Interviewer: A tryptophan sits on a strand at one end of this site, which continues across neighboring strands and helices. The target is a eukaryotic Tr-type G domain-containing protein, and the binder is a three-helix minibinder of 63 residues.

Target sequence: MNVLDCPGHVNFSDESTAAMQVSDGVILMVDVVEGVMMHTENLVKAALLAKLPLLLVVNKVDRLIIELKLPPQDAYFKLLHTIEEVNRLVEVHTPLGDKFKRLSPELGNVLFASAQHGWCFSLESFSLLYAQRQHGINPAELAKRLWGDVYYSPGTRTFKSKVPYEGAHRSFVQFILEPIYKIYAQVRRGQSS

Starting binder: MSDREFILIFRGIILIELYKQVPEGMKKIRKVLKEEIKEVMKELEEEGSEEAKEMIKFIKKFL

Predicted complex (target, then binder):
């Protein structure tokens, strides 16, 4: 049984756990390989009817690398598509008169995880850790620069919405996914022969 | 601060973020994470800047 201990979040006892209610919200688990399932929709409906906030955990990120063998750029889009599928359910099931509350990594309400390997993070938790080393960094502003159509601009050390050169990758790909890919390349090498 | 150094700092942060959560019983993934963190510190030493030295000190707090 795998236990996942996310900073500021409840522990998960199993990778297959679909959702759990905590004192003031619902944590929704979605397997990035399988995507949204029938039980996912039912849990979203129940949470919205109860007017509970949602926190999304996109789980089994390691399997994008190991099973699907996606290049980092394609993994980004698989993550994006999974989040978009959940948001479509949230929007459809948001009661008339209520505001649609979008789930997105830069907003701090989406986490990336591998329960099998015992890790999770959000762009918020990453940005808070970054800010511990340097005064004057606003974690919320940094998190916004690590998701979506955002690119690192060499020379200026800034993040921009314009592609800085042909073949440049999104900041999430360059700064988050590529280091994780390097980890799993080493894991695979130790398993092969 | 150079572009390489800036990139290394971000890589160090994500690696630490993962490493601090992986249980000690998951020895294989923890070992790989630790080795990659050490590689980041080695590359930061090659940069030799004051920011790189401070980042190395910060990383060591989590090892």
């Amino acid at each position: 049984m795998n236990v996942l201990d996310c900073p500021g979040h409840v522990n998960f006892s199993d990778e297959s756990t679909a959702a759990m209610q905590v004192s003031d919200g619902v944590i929704l688990m979605v397997d990035v390989v399988e995507g949204v399932m029938m039980h996912t929709e039912n849990l979203v409906k129940a949470a919205l009817l109860a007017k509970l906030p949602l926190l999304l955990v996109v789980n089994k990120v390691d399997r994008l690398i190991i099973e699907l063998k996606l290049p980092p750029q394609d993994a980004y889009f698989k993550l994006l598509h999974t989040i978009e599928e959940v948001n479509r359910l949230v929007e459809v099931h948001t009661p008339l008169g209520d505001k649609f509350k979008r789930l997105s990594p830069e907003l701090g309400n989406v986490l990336f995880a591998s329960a099998q390997h015992g890790w999770c993070f959000s762009l918020e938790s990453f940005s808070l850790l970054y800010a511990q080393r340097q005064h004057g960094i606003n974690p919320a502003e940094l998190a916004k620069r690590l998701w979506g159509d955002v690119y690192y601009s060499p020379g200026t050390r800034t993040f921009k919405s314009k592609v800085p050169y042909e073949g440049a990758h999104r900041s999430f790909v360059q700064f988050i996914l590529e280091p994780i890919y390097k980890i799993y390349a080493q894991v695979r090498r130790g398993q092969s022969s | 601060m150079s572009d390489r150094e800036f990139i290394l700092i971000f890589r160090g942060i994500i690696l630490i973020e993962l490493y601090k959560q992986v249980p000690e019983g998951m020895k294989k993934i923890r070992k790989v994470l630790k080795e990659e963190i050490k590689e980041v510190m080695k590359e930061l030493e090659e940069e030799g800047s004051e920011e790189a030295k401070e980042m190395i000190k910060f990383i060591k707090k989590f090892l």

How should we read the comparisons?

Designer: All structures and effects on binding here are computed, and none has been checked by experiment. Each mutant is made from the best design so far, the incumbent, and compared with it.

Interviewer: What does I13V/I14V do in the binder's first helix?

Designer: It is predicted to weaken binding, so the starting design stays. Valine keeps position 13 against the target's Phe126, Leu129 and Tyr130, but at 14 it no longer reaches the target's Phe121 or Ile176. Shorter side chains probably fill this hydrophobic surface less well, though the swaps aren't tested separately.

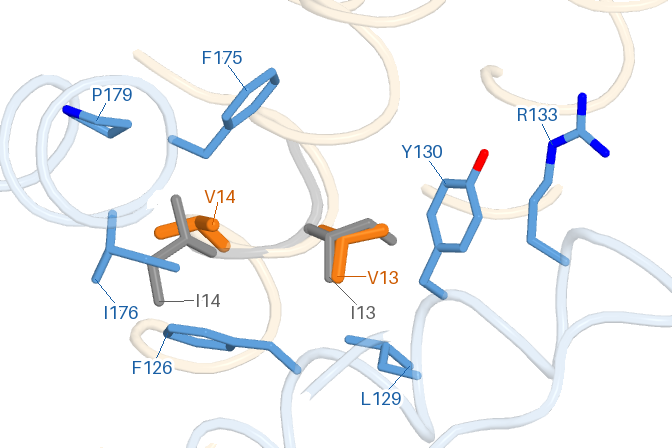
I13V/I14V near target Phe126, Leu129 and Ile176, with old side chains gray, new ones orange and target residues blue. Here and below, any dashes link polar atoms that lie close in one sampled model; the discussion ignores those that don't recur across predictions.

Interviewer: And K28R, in the second helix?

Designer: Predicted affinity is essentially unchanged, and the swap isn't kept. The binder's Lys28 rests against the target's Gly190, while arginine only grazes that area. Both are long and positive, which may make them interchangeable here.

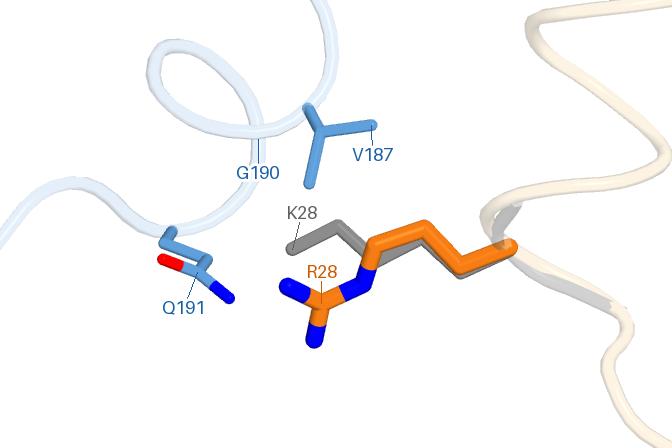
K28R beside target Val187, Gly190 and Gln191.

Interviewer: What about M1S, at the binder's N-terminus?

Designer: It ranks about level, so Met1 remains. Methionine hydrogen-bonds to the target's Arg157 through its backbone, and serine also bonds to that arginine, suggesting that the methionine side chain adds little.

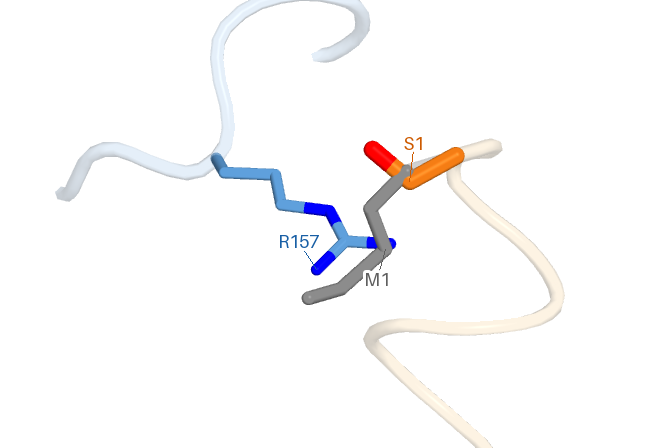
M1S beside target Arg157.

Interviewer: How does I9Q/I14D fare in the first helix?

Designer: This mutant is predicted to destabilize the complex greatly. The binder's Gln9 only brushes the target's Tyr130 and Arg133, where isoleucine sits snugly, and its Asp14 loses the target's Phe121 and Ile176. Placing a charge among nonpolar groups is a likely cost, since it must shed water, but either swap could contribute.

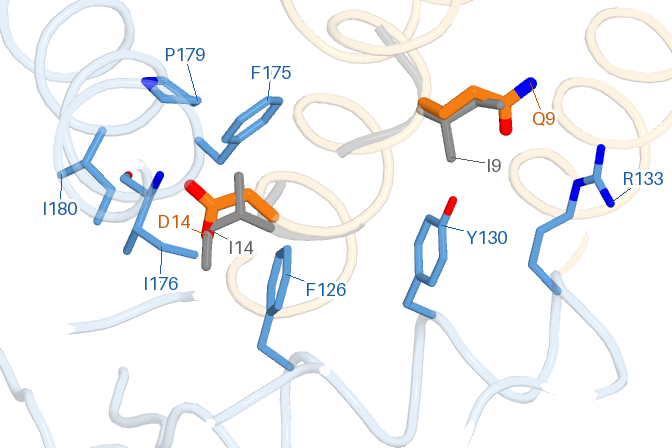
I9Q/I14D among target Phe126, Tyr130, Arg133 and Pro179.

Interviewer: Further along that helix, what comes of L18I?

Designer: Predicted binding hardly moves, and leucine stays. Both isomers touch the target's Trp119, the tryptophan you mention, along with Phe121 and Ile180. That patch appears to tolerate different branching at the same size.

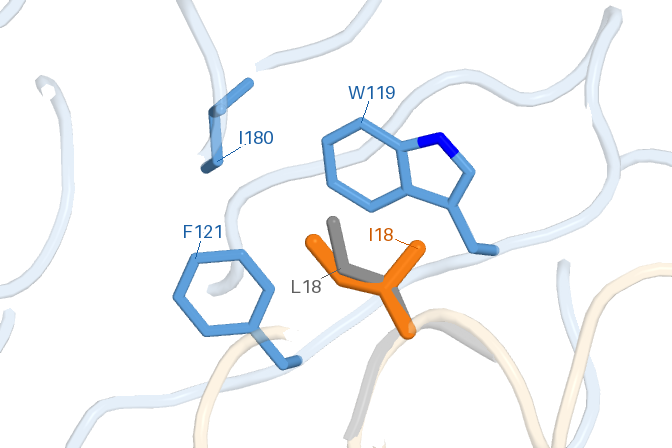
L18I against target Trp119, Phe121 and Ile180.

Interviewer: And next door, E17S?

Designer: Predicted affinity is lower. The binder's Glu17 lies along the target's Phe121, Ser125 and Leu129 and hydrogen-bonds to Ser125. Serine manages only a faint contact with Leu129, so it is probably too short to cover this surface.

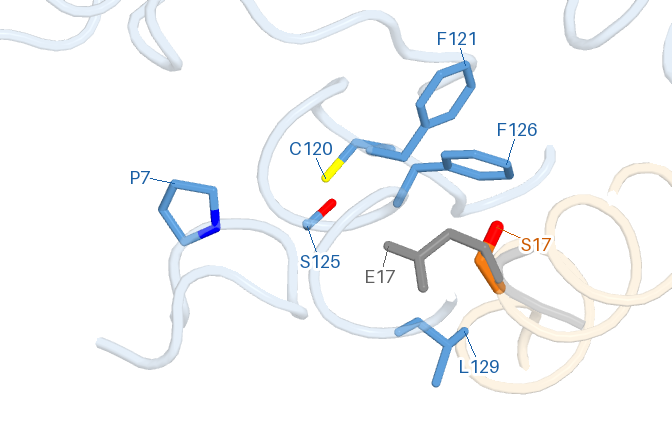
E17S near target Phe121, Ser125 and Leu129.

Interviewer: D3Q/F62M changes both ends of the binder. What happens?

Designer: It ranks far lower. In the first helix, Asp3 hydrogen-bonds to the target's Tyr152 and the backbone of Gly155. Glutamine loses those bonds and touches only the target's Pro154. In the third helix, Met62 keeps phenylalanine's contact with the target's Leu129. That points toward position 3 without isolating it.

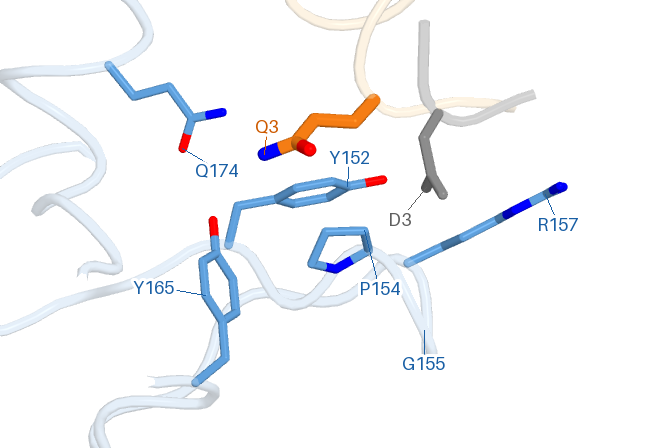
D3Q beside target Tyr152, Pro154 and Gly155.

Interviewer: What of L18Y/L33G, across the first and second helices?

Designer: The pair is predicted to diminish binding sharply. In the incumbent, Leu18 meets the target's Trp119, Phe121 and Ile180, and Leu33 meets its Ile183. The mutant cannot be placed reliably, so its contacts are unknown. Tyrosine might crowd the patch, while glycine removes a side chain and may loosen the helix.

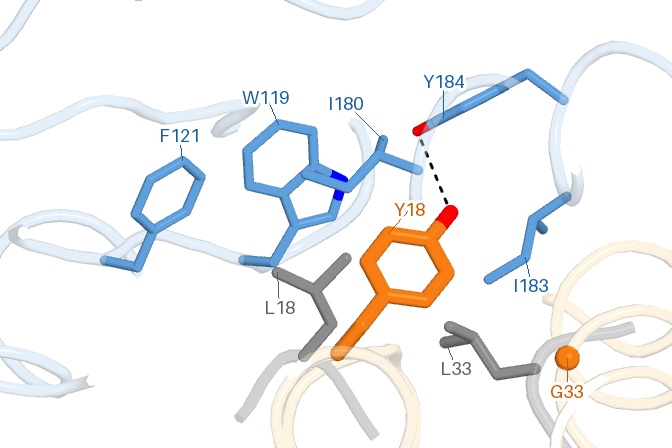
L18Y/L33G with target Trp119, Phe121 and Ile183.

Interviewer: How about R11E/E17L, both in the first helix?

Designer: This one is predicted to strengthen binding and becomes the incumbent. The binder's Glu11 stays against the target's Pro179 and adds a salt bridge to Lys182, whose charge arginine would repel. Its Leu17 gives up the target's Ser125, hydrogen bond included, but keeps Phe121 and Leu129 and gains Phe126. Charge pairing and hydrophobic coverage may each help, and both swaps carry forward.

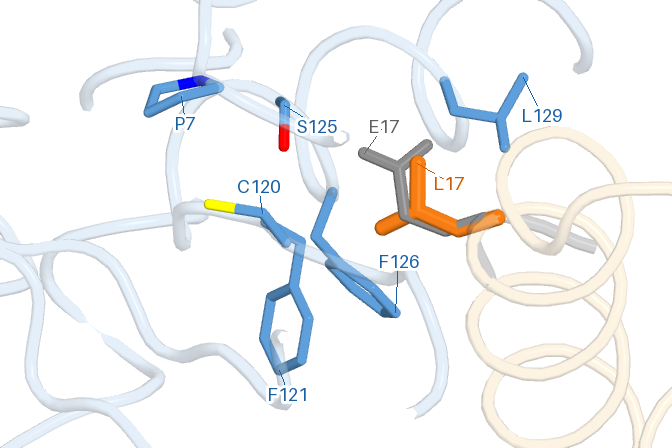
E17L among target Phe121, Ser125, Phe126 and Leu129.

Interviewer: What does F10M do on that same helix?

Designer: It is predicted to boost binding, so it joins R11E/E17L in the incumbent. Methionine retains the ring's contacts with the target's Phe126, Tyr130 and Phe175, and reaches Leu146 in place of Leu142. A flexible chain may settle into this aromatic pocket more easily than a rigid ring.

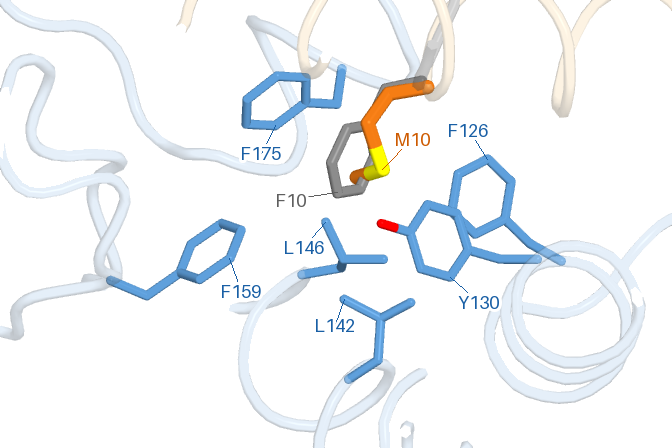
F10M amid target Phe126, Tyr130, Leu142, Leu146 and Phe175.

Interviewer: And L33D/E36K, in the second helix?

Designer: Predicted affinity is much lower. The binder's Leu33 and Glu36 both lean on the target's Ile183, but the mutant has no trustworthy bound arrangement to compare. Aspartate would suit that nonpolar neighbor poorly, and lysine might repel the target's Lys182, though both ideas are conjecture.

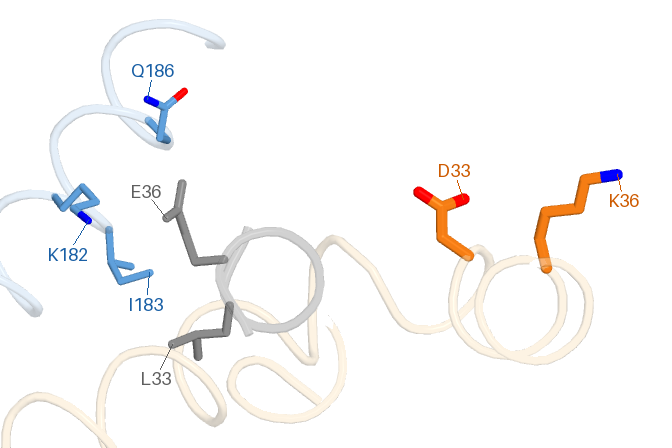
L33D/E36K laid onto the earlier design's pose, near target Lys182, Ile183 and Gln186.

Interviewer: What about L33R alone?

Designer: It ranks far below the incumbent. Arginine still touches the target's Ile183 and even hydrogen-bonds to the backbone of His117. Elsewhere, though, the binder's Met10 loses the target's Leu146, and its Val22 loses Trp119. I infer that a long, charged side chain disturbs the fit by more than the new bond repays.

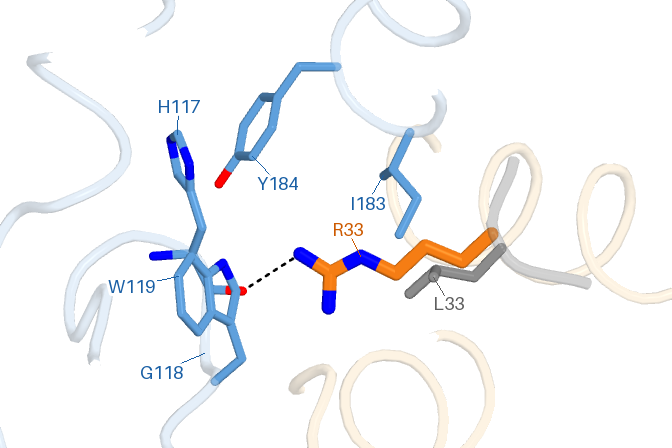
L33R near target His117, Trp119 and Ile183.

Interviewer: Where does D3L/F58D land, with swaps in the first and third helices?

Designer: It is predicted to weaken binding severely. No dependable pose emerges, but leucine's side chain cannot make aspartate's hydrogen bonds. The binder also loses the Phe58 ring that lies against the target's Leu129, Gln132 and Arg133. Either loss could matter.

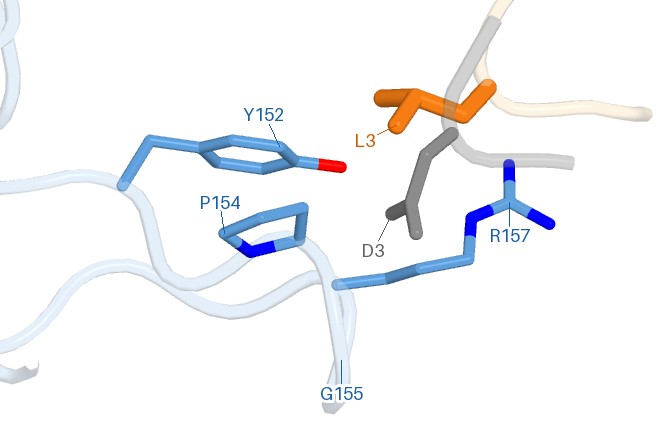
D3L with target Tyr152, Pro154 and Gly155.

Interviewer: What follows from I14G/Q21F in the first helix?

Designer: The complex is predicted to be strongly destabilized. Glycine gives up nearly all of isoleucine's contact with the target's Phe121, Phe126 and Pro179. The binder's Phe21 reaches the target's Leu4, Asp5 and Cys6, but lacks glutamine's hydrogen bond to the backbone of Cys120. The new contacts apparently don't offset what the pair removes.

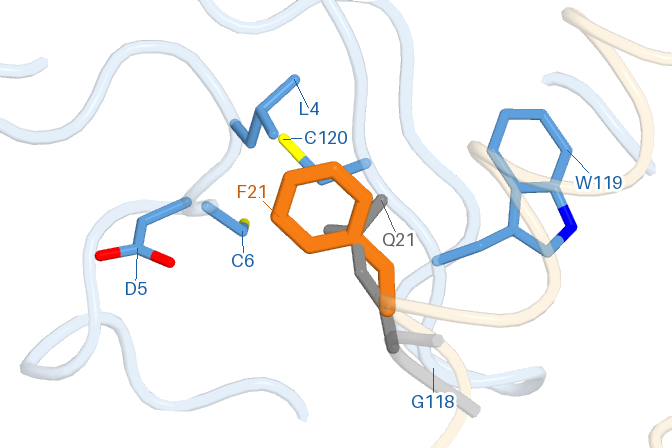
Q21F near target Leu4, Asp5, Cys6, Trp119 and Cys120.

Interviewer: And D3K by itself?

Designer: That swap is predicted to diminish binding greatly. The mutant's placement is too uncertain to read contacts from, but this time position 3 is isolated. A short, negative side chain bonding to the target's Tyr152 and Gly155 seems important, which also fits the mutants carrying glutamine or leucine there.

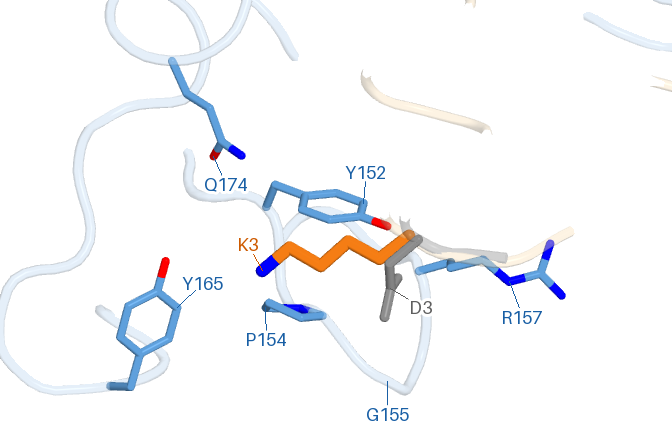
D3K laid onto the earlier design's pose, beside target Tyr152, Gly155 and Arg157.

Interviewer: What does E36Y bring to the second helix?

Designer: It ranks about the same, so glutamate stays. Tyrosine keeps the target's Ile183 and adds Pro179 and Lys182, while the binder's Asp3 and Met10 lose some packing. Those changes may cancel out.

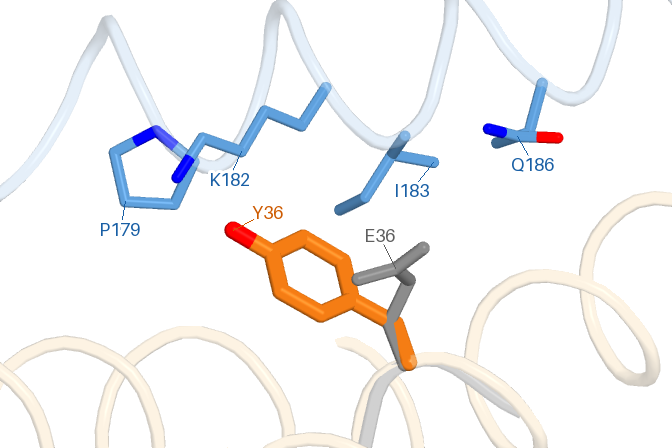
E36Y against target Pro179, Lys182 and Ile183.

Interviewer: How does L18R/V22T do, in the first helix and the following loop?

Designer: Its predicted affinity is far lower. The binder's Leu18 and Val22 both contact the target's Trp119, and the mutant has no credible modeled pose. Charged and polar replacements probably suit that aromatic surface badly, although their effects can't be separated.

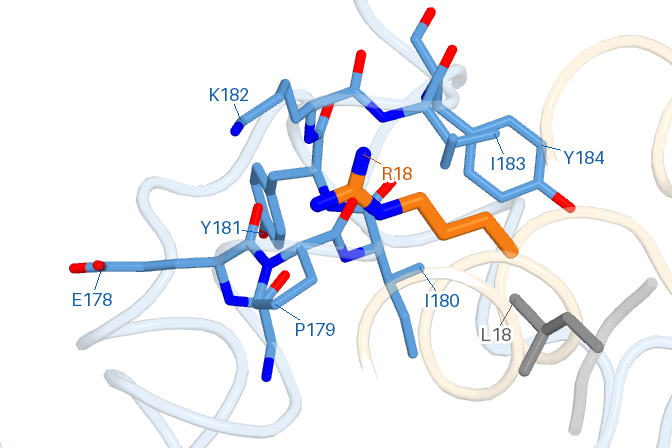
L18R laid onto the earlier design's pose, near target Ile180, Ile183 and Tyr184.

Interviewer: Which design comes out best overall?

Designer: The one carrying F10M/R11E/E17L. It ranks far higher than the start, and its interface is predicted with confidence.

Final binder: MSDREFILIMEGIILILLYKQVPEGMKKIRKVLKEEIKEVMKELEEEGSEEAKEMIKFIKKFL

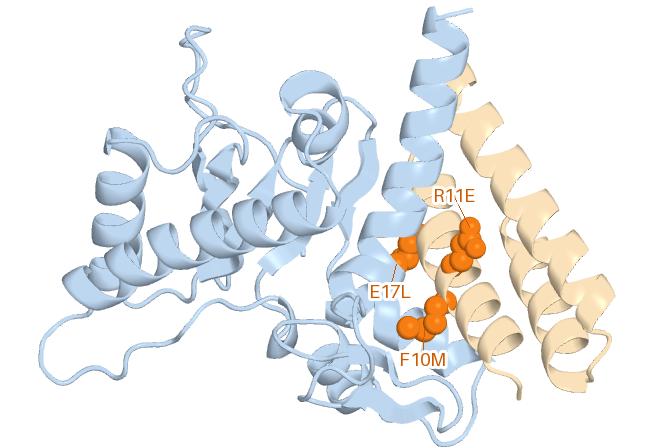
The whole final complex, with the target pale blue, the binder pale orange and the F10M/R11E/E17L side chains as orange spheres.

Interviewer: So what does this target want from a binder?

Designer: The predictions favor a hydrophobic face on the binder's first helix, with flexible methionine at 10, isoleucines at 13 and 14, leucine at 17, and leucine or isoleucine at 18. These cover the target's Trp119, Phe121, Phe126, Leu129 and Tyr130, while the binder's Leu33 supplies a nonpolar partner for the target's Ile183.

Around that face, they favor matched polar groups, most clearly the binder's Asp3 for the target's Tyr152 and Gly155. The binder's Glu11 pairs with the target's Lys182, though its benefit is seen only together with Leu17. Gln21 and Phe58 also look worth keeping on the binder, on the weaker evidence of paired swaps.

Binder positions 1, 28 and 36 tolerate the single swaps tried. The predictions argue against shrinking the central side chains, replacing Asp3, or putting charge at 33, and probably at 14 or 18 as well.